# Antibody Fv design against anti-sigma F factor

Target, anti-sigma F factor from Bacillota: MDNFMELKVNAVAENEAFVRNTVAAFCAEADPSAEMIGDIKTAVSEAISNCIVHAYKNKGGVAVIKATLSGGAVHIEITDNGGGIADIEKAREAYFTTDAAGERAGIGFTIMEAFMDELRVENNAAGGLSVFMDKKLA

Starting Fv, with heavy (HC) and light (LC) chains each numbered sequentially: VH: DVHLQESGPGLVKPSQSLSLTCYVTGYSITGGYDLTWIRQFPGNKLEWMGYIDSVGFAEYNPSLKNRISITRDTSKNQFFLKLNSVTAEDTASYYCAASKSTLMGVFDYWGQGTTLTVSS VL: QIVLTQSPAIMSASPGEKVTLTCSASSTVFEYFLYWYQQKPGSSPKLWIYSTSNLASGVPARFSGSGSGTSYSLTISSLEAEDGASYFCHQYRGNYATFGGGTKLEIK

Predicted starting complex, target first:
Amino acid sequence: MDNFMELKVNAVAENEAFVRNTVAAFCAEADPSAEMIGDIKTAVSEAISNCIVHAYKNKGGVAVIKATLSGGAVHIEITDNGGGIADIEKAREAYFTTDAAGERAGIGFTIMEAFMDELRVENNAAGGLSVFMDKKLA
Amino acid sequence: DVHLQESGPGLVKPSQSLSLTCYVTGYSITGGYDLTWIRQFPGNKLEWMGYIDSVGFAEYNPSLKNRISITRDTSKNQFFLKLNSVTAEDTASYYCAASKSTLMGVFDYWGQGTTLTVSS
Amino acid sequence: QIVLTQSPAIMSASPGEKVTLTCSASSTVFEYFLYWYQQKPGSSPKLWIYSTSNLASGVPARFSGSGSGTSYSLTISSLEAEDGASYFCHQYRGNYATFGGGTKLEIK
Repeated sequence: MDNFMELKVNAVAENEAFVRNTVAAFCAEADPSAEMIGDIKTAVSEAISNCIVHAYKNKGGVAVIKATLSGGAVHIEITDNGGGIADIEKAREAYFTTDAAGERAGIGFTIMEAFMDELRVENNAAGGLSVFMDKKLA
Repeated sequence: DVHLQESGPGLVKPSQSLSLTCYVTGYSITGGYDLTWIRQFPGNKLEWMGYIDSVGFAEYNPSLKNRISITRDTSKNQFFLKLNSVTAEDTASYYCAASKSTLMGVFDYWGQGTTLTVSS
Repeated sequence: QIVLTQSPAIMSASPGEKVTLTCSASSTVFEYFLYWYQQKPGSSPKLWIYSTSNLASGVPARFSGSGSGTSYSLTISSLEAEDGASYFCHQYRGNYATFGGGTKLEIK
């Protein structure tokens, strides 16, 4: 295991930029391209936004972000203890995540799949959701 | 509720720097918005210039990155554009805009714009 | 860098006509981050269509958006005089965004 980090935050809108930039800074040691950094930031933003909006309904709650660098790839896990998703496969088919009023209206799994090499989604033992994303870097 | 207002000098000479201020009211710039500069040229074309996020990290249009700087002052609730080594091609209307998400396609709030002319 | 091309730069049409505005990308863009803005003279741009096909709040039902990959369009099913404006497509991918050159729609 070449490197790792763990971040525990309150899942509120004020922390979205903090989380995505922390993960991006962690990935910088692998010298990724600017495009890869942008893709990772976008995917992480969608994952933490799911915690904020869907898990915690904009009321806050614990989100844990783990990242590992090994073998030239980053492995990211984002976990909440909200309420999970009854039908994950149906939720992964959801297409839209944002409305014109700036409120988030869906779950951004399609975006995460588009920008990362691998996405896994599981209900966790604490009753919440765990999202795992992988990407090969430069 | 959220209001943005640009302010700047109106006229700048070639080879100098332009500096613009965006005054933000009704919202704290540390509160989760990404804060963007966009300009519109006389031929109506729009150019995304870059943004600064709620924790102070900035990203820039690659075509401008050697001469652009976006900064903020959280105590004044303002953010700024500096563009160095201007030419007549930098004559444009300059807008500040805000987005609730890192998805840079949804600019929920726009300023009125301020015109900047680069002329001898 | 992704270039968005909107042609023609100026288009004229009469009330009641169906109008289609096009936006071509130099490479594949993600349709979730493909947007359209409307701008009237003297005003800042307004979000009009988001994520390719969703109408922003207050946008009349005569507007629609479609597309995928490198080809996108905005359609007005029956043009009204108030629709005269400039329309810009916009995309975000990676670490920066781009706008199309815009199409100015003039009402005859």

All structures here are computer models, and all binding effects are predicted from them rather than measured.

## HC aspartate 34 to arginine, LC phenylalanine 33 to asparagine

HC Asp34 forms a salt bridge with target Arg20, while LC Phe33 packs against Thr42, Ile111 and Phe115. The variant comes out far behind in the prediction, with no reliable binding mode. Facing arginine with arginine and shrinking a hydrophobic contact are both plausible causes.

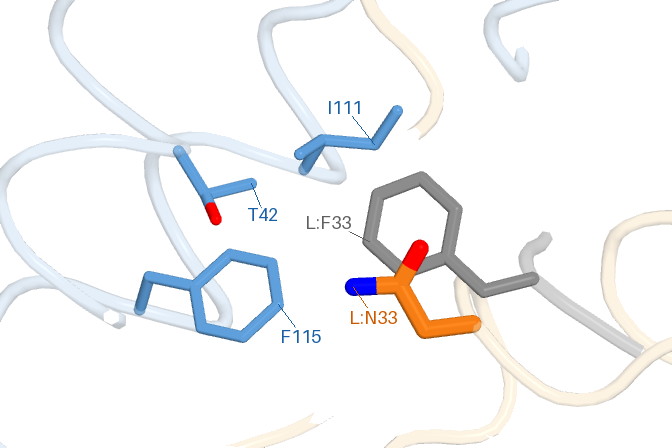
LC Phe33 to Asn near target Thr42, Ile111 and Phe115, with the old side chain gray, the new orange and the target blue. Dashes in these pictures mark polar contacts in a single prediction; the text counts only contacts that most of the models share.

## HC serine 54 to arginine, HC valine 55 to methionine

HC Ser54 grazes target Glu14 and Ala17, and HC Val55 rests on Ala17 and Phe18. The modelled interface deteriorates sharply, leaving the placement uncertain. Two longer side chains may crowd CDR-H2 against this helix.

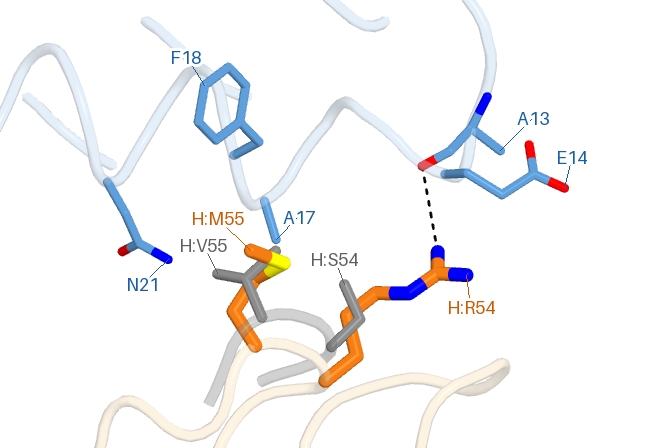
HC Ser54 to Arg and Val55 to Met near target Glu14, Ala17 and Phe18.

## LC phenylalanine 30 to asparagine, LC tyrosine 50 to histidine

LC Phe30 covers target Ile111, Ala114 and Phe115; framework residue LC Tyr50 meets Ala100. This pair falls far behind, without a credible modelled complex. Asparagine probably covers the greasy patch poorly, though the histidine may also contribute.

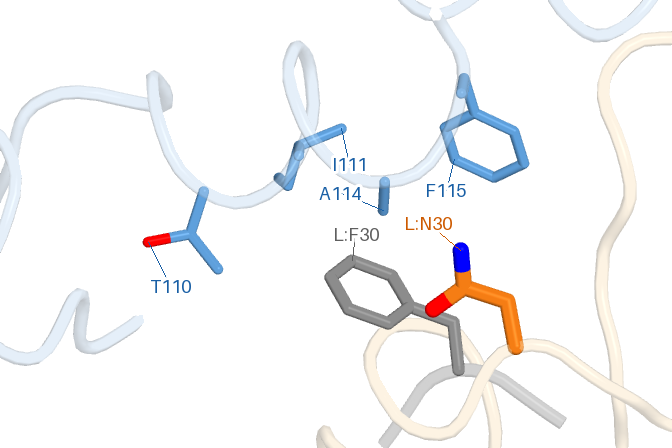
LC Phe30 to Asn near target Ile111, Ala114 and Phe115.

## LC tyrosine 32 to isoleucine, LC leucine 55 to arginine

LC Tyr32 lies against target Tyr95, Thr110 and Ile111, whereas LC Leu55 has no lasting contact. The prediction puts the variant far behind and cannot place it confidently. Isoleucine may lack the ring's reach, or the added charge may disturb CDR-L2.

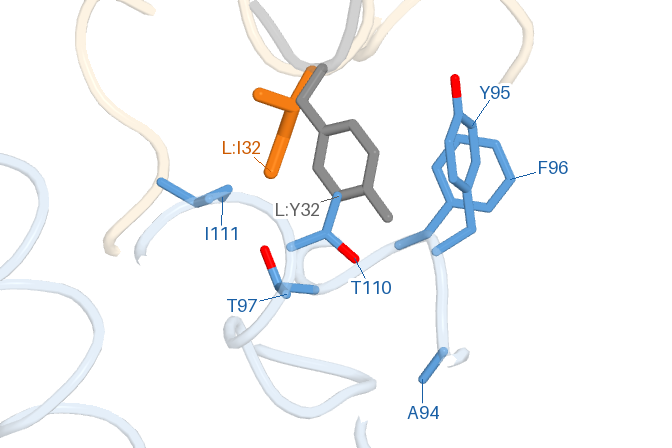
LC Tyr32 to Ile, overlaid on the earlier pose, near target Tyr95, Thr110 and Ile111.

## HC serine 54 to tyrosine, LC tyrosine 92 to asparagine

Both original residues make only glancing contact, HC Ser54 with target Glu14 and Ala17, and LC Tyr92 with Thr42. The modelled interface deteriorates severely and no dependable pose emerges. Bulk at HC 54 is again suspect, although Tyr92 could help support its own loop.

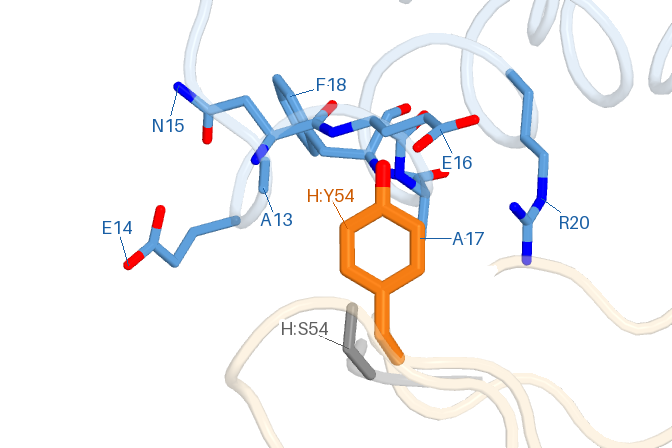
HC Ser54 to Tyr, overlaid on the earlier pose, near target Glu14 and Ala17.

## LC leucine 55 to glutamine, LC arginine 93 to lysine

LC Leu55 has no steady partner, but LC Arg93 forms salt bridges with target Glu35 and Asp39 and leans on Phe115. The variant comes out about level, so the working design stays. Neither new side chain holds a contact. A new hydrogen bond from the LC Gly94 backbone to target Thr42 may offset the losses.

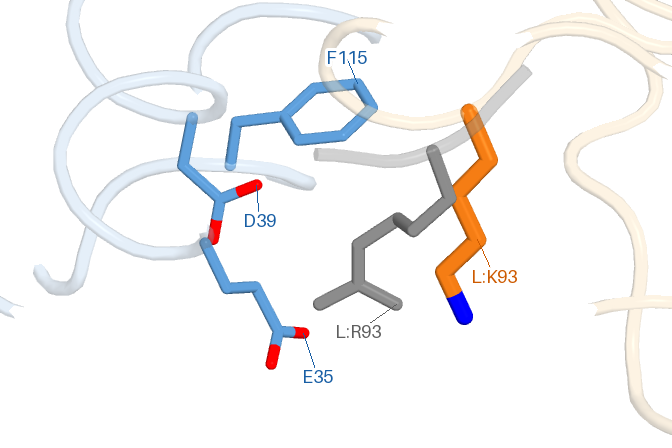
LC Arg93 to Lys near target Glu35, Asp39 and Phe115.

## HC glutamate 59 to aspartate, LC serine 53 to aspartate

HC Glu59 pairs with target Lys41, and LC Ser53 makes no regular contact. The prediction is essentially unchanged, and neither mutation is kept. Neither aspartate engages the target, while HC Lys100 gains packing against Glu103. The Lys41 bridge, apparently beyond the shorter acid's reach, seems dispensable.

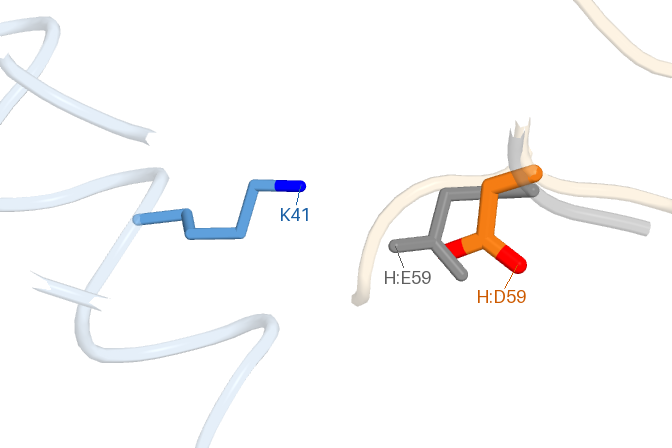
HC Glu59 to Asp near target Lys41.

## LC phenylalanine 30 to aspartate, LC tyrosine 32 to glutamate

Together, LC Phe30 and Tyr32 cover target Tyr95, Thr110, Ile111, Ala114 and Phe115. The variant lands far behind in the prediction, with no trustworthy pose. Burying two carboxylates against this largely nonpolar surface would likely be costly.

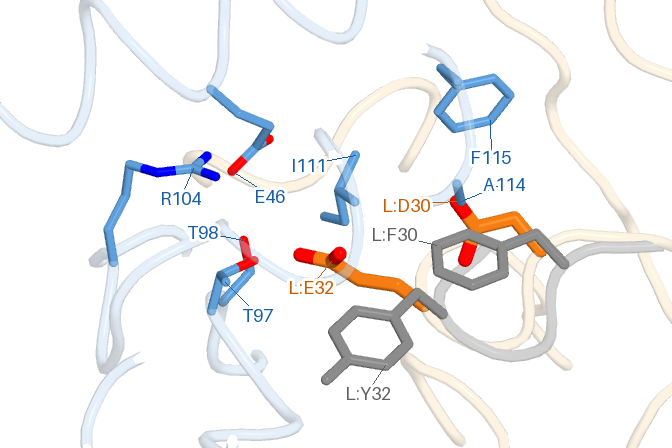
LC Phe30 to Asp and Tyr32 to Glu, overlaid on the earlier pose, near target Ile111, Ala114 and Phe115.

## LC serine 53 to proline, LC arginine 93 to isoleucine

LC Ser53 has no stable contact; LC Arg93 reaches target Glu35, Asp39 and Phe115. The modelled interface deteriorates greatly, and its geometry is unresolved. Lysine was tolerated at 93 without those contacts, so losing them is an incomplete explanation. Removing the charge may matter, or proline may distort CDR-L2.

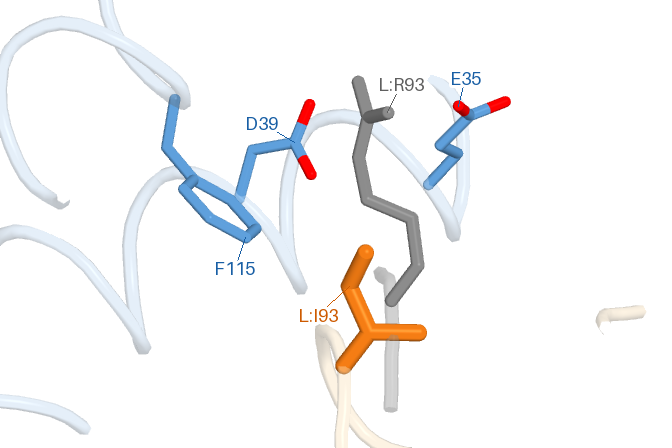
LC Arg93 to Ile near target Glu35, Asp39 and Phe115.

## HC threonine 102 to serine, LC tyrosine 50 to leucine

HC Thr102 brushes target Ser45, and LC Tyr50 sits against Ala100. The variant comes out ahead in the prediction and becomes the working design. Ser102 now skims target Arg20, Leu50 packs against Thr98, and LC Tyr32 loses Ile111. The smaller side chains may let the Fv settle differently, but the contacts do not clearly explain the gain.

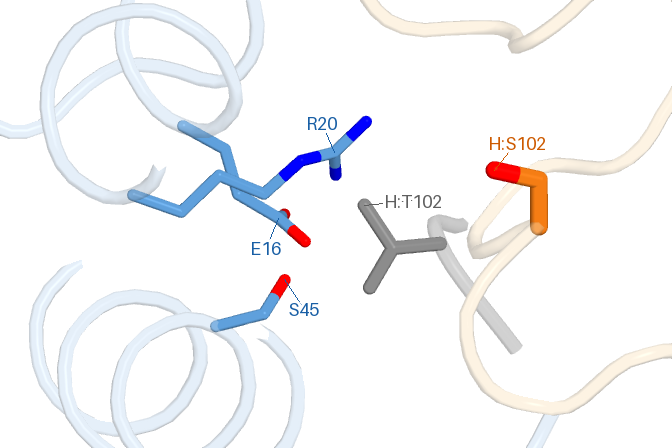
HC Thr102 to Ser near target Arg20 and Ser45.

## HC leucine 103 to tryptophan, LC glycine 94 to tyrosine

In the working design, HC Leu103 contacts target Arg20, Lys41 and Thr42, while LC Gly94 just reaches Glu35, Gly38 and Asp39. The modelled interface improves, and both mutations are carried forward. Trp103 lies along target Thr42, Ser45, Glu46 and Ser49, and Tyr94 packs against Glu35 and Asp39. Both rings offer broad faces with polar edges, which probably suits this polar helical surface; their separate contributions are unknown.

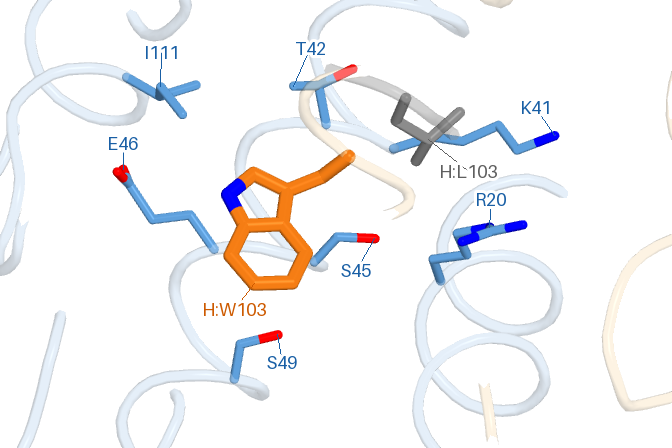
HC Leu103 to Trp near target Thr42, Ser45, Glu46 and Ser49.

## LC serine 51 to aspartate, LC arginine 93 to lysine

LC Ser51 touches target Phe96, and LC Arg93 now bridges to Asp39 and packs against Phe115. This variant comes out behind in the prediction. Asp51 moves to target Arg104 and Lys93 holds no contact. Also lost are the HC Lys100 bridge to Glu103, LC Asn54 packing on Phe96 and LC Tyr94 packing on Asp39. Lysine was tolerated earlier, which casts suspicion on Asp51, but its neighbour has since changed from glycine to tyrosine.

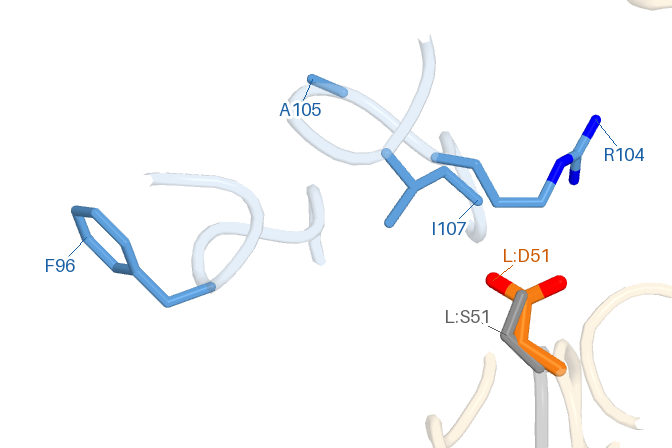
LC Ser51 to Asp near target Phe96 and Arg104.

## HC glycine 32 to arginine, LC serine 51 to lysine

HC Gly32 lightly touches target Ala13 and Glu16; LC Ser51 meets Phe96. The modelled interface deteriorates. Arg32 packs against Ala13 and Lys51 keeps Phe96, while HC Ser102 gains a hydrogen bond to Arg20 and HC Trp103 reaches Glu16. However, HC Val55 loses Phe18, HC Lys100 its Glu103 bridge, and LC Asn54 its Phe96 contact. The long side chains may unsettle neighbouring contacts.

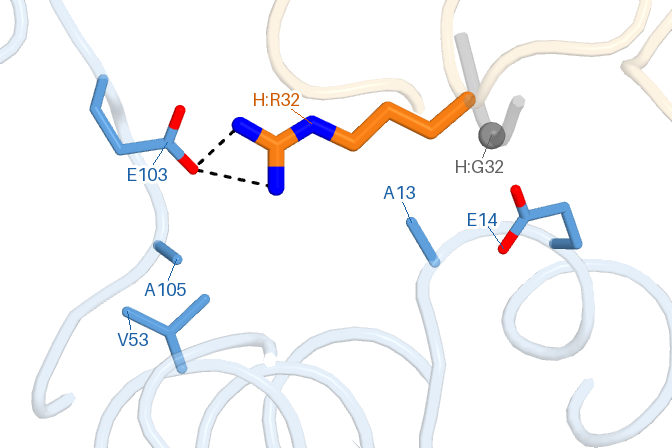
HC Gly32 to Arg near target Ala13 and Glu14.

## HC aspartate 53 to serine, LC tyrosine 94 to glutamine

HC Asp53 packs against target Ala17, forms a salt bridge with Arg20 and hydrogen-bonds to Asn21. LC Tyr94 rests on Glu35 and Asp39. The prediction leaves this variant far behind, with no convincing pose. Earlier designs docked with glycine at LC 94, making the lost aspartate the likelier cause.

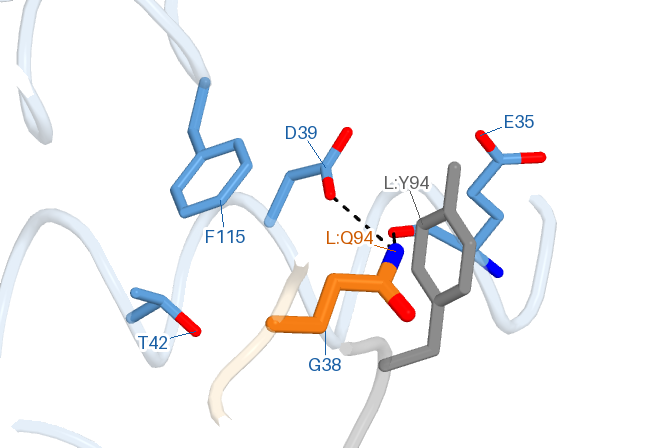
LC Tyr94 to Gln near target Glu35 and Asp39.

## HC lysine 100 to arginine, LC serine 53 to asparagine

HC Lys100 pairs with target Glu103, and LC Ser53 has no consistent partner. The variant falls behind in the prediction. Arg100 keeps the bridge and hydrogen-bonds to the target Gly102 backbone, while Asn53 remains unengaged. The pose shifts: the HC Ser102 backbone bonds to Arg104, and HC Trp103 trades Thr42, Ser45 and Glu46 for Gly102 and Glu103. Drawing the tryptophan from helix to loop probably costs more than the new bonds return.

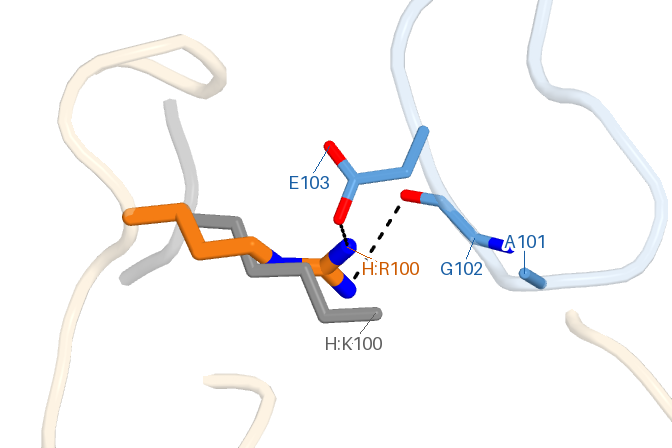
HC Lys100 to Arg near target Gly102 and Glu103.

## HC aspartate 53 to methionine, LC arginine 93 to methionine

HC Asp53 engages target Ala17, Arg20 and Asn21, and LC Arg93 engages Asp39 and Phe115. The modelled interface deteriorates drastically, with no settled orientation. Methionine can replace neither salt bridge, so the loss of charge at either site may be responsible.

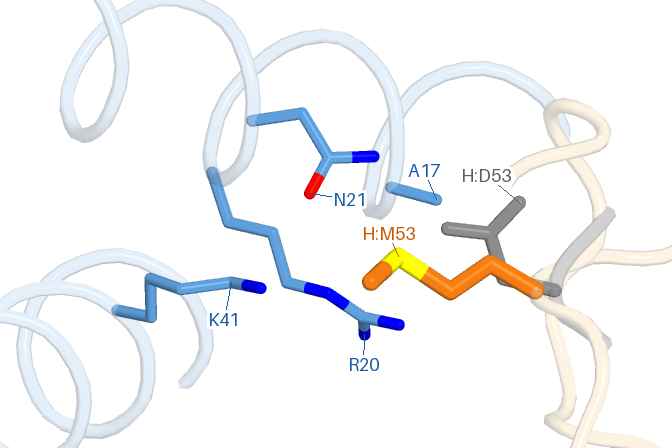
HC Asp53 to Met, overlaid on the earlier pose, near target Ala17, Arg20 and Asn21.

## What the predictions favor

The best design carries HC Ser102 and Trp103 with LC Leu50 and Tyr94. It comes out far ahead of the start in the prediction, though its modelled interface is only moderately certain.

Final Fv: VH: DVHLQESGPGLVKPSQSLSLTCYVTGYSITGGYDLTWIRQFPGNKLEWMGYIDSVGFAEYNPSLKNRISITRDTSKNQFFLKLNSVTAEDTASYYCAASKSSWMGVFDYWGQGTTLTVSS VL: QIVLTQSPAIMSASPGEKVTLTCSASSTVFEYFLYWYQQKPGSSPKLWILSTSNLASGVPARFSGSGSGTSYSLTISSLEAEDGASYFCHQYRYNYATFGGGTKLEIK

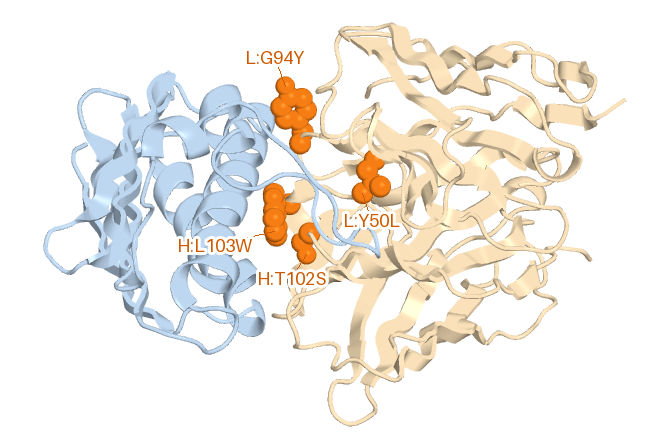
The final complex, with the target pale blue, the binder pale orange and side chains that differ from the start as orange spheres.

Every mutation was tested in a pair, so individual preferences are inferred. The predictions favor aromatic residues at LC 30, 32 and 33 over the target's Thr110 to Phe115 patch, and acids at HC 34 and 53 facing Arg20. Nearby, compact HC Ser54 and Val55 suit the helix around Ala17, and HC Phe57 covers Asn21. Along the helix from target Glu35 to Ser49, large rings at HC 103 and LC 94 are favored together, with a positive residue, preferably arginine, at LC 93. The target's loop is met by HC Lys100 at Glu103 and by small, neutral LC Ser51 and Asn54 at Phe96. The bridge from HC Glu59 to target Lys41 appears optional.

The models argue against small polar or acidic replacements for the CDR-L1 rings, removing the acids around Arg20, bulk at HC 54, charge at LC 51, and extra contacts that come at the price of moving HC Trp103 off the target helix.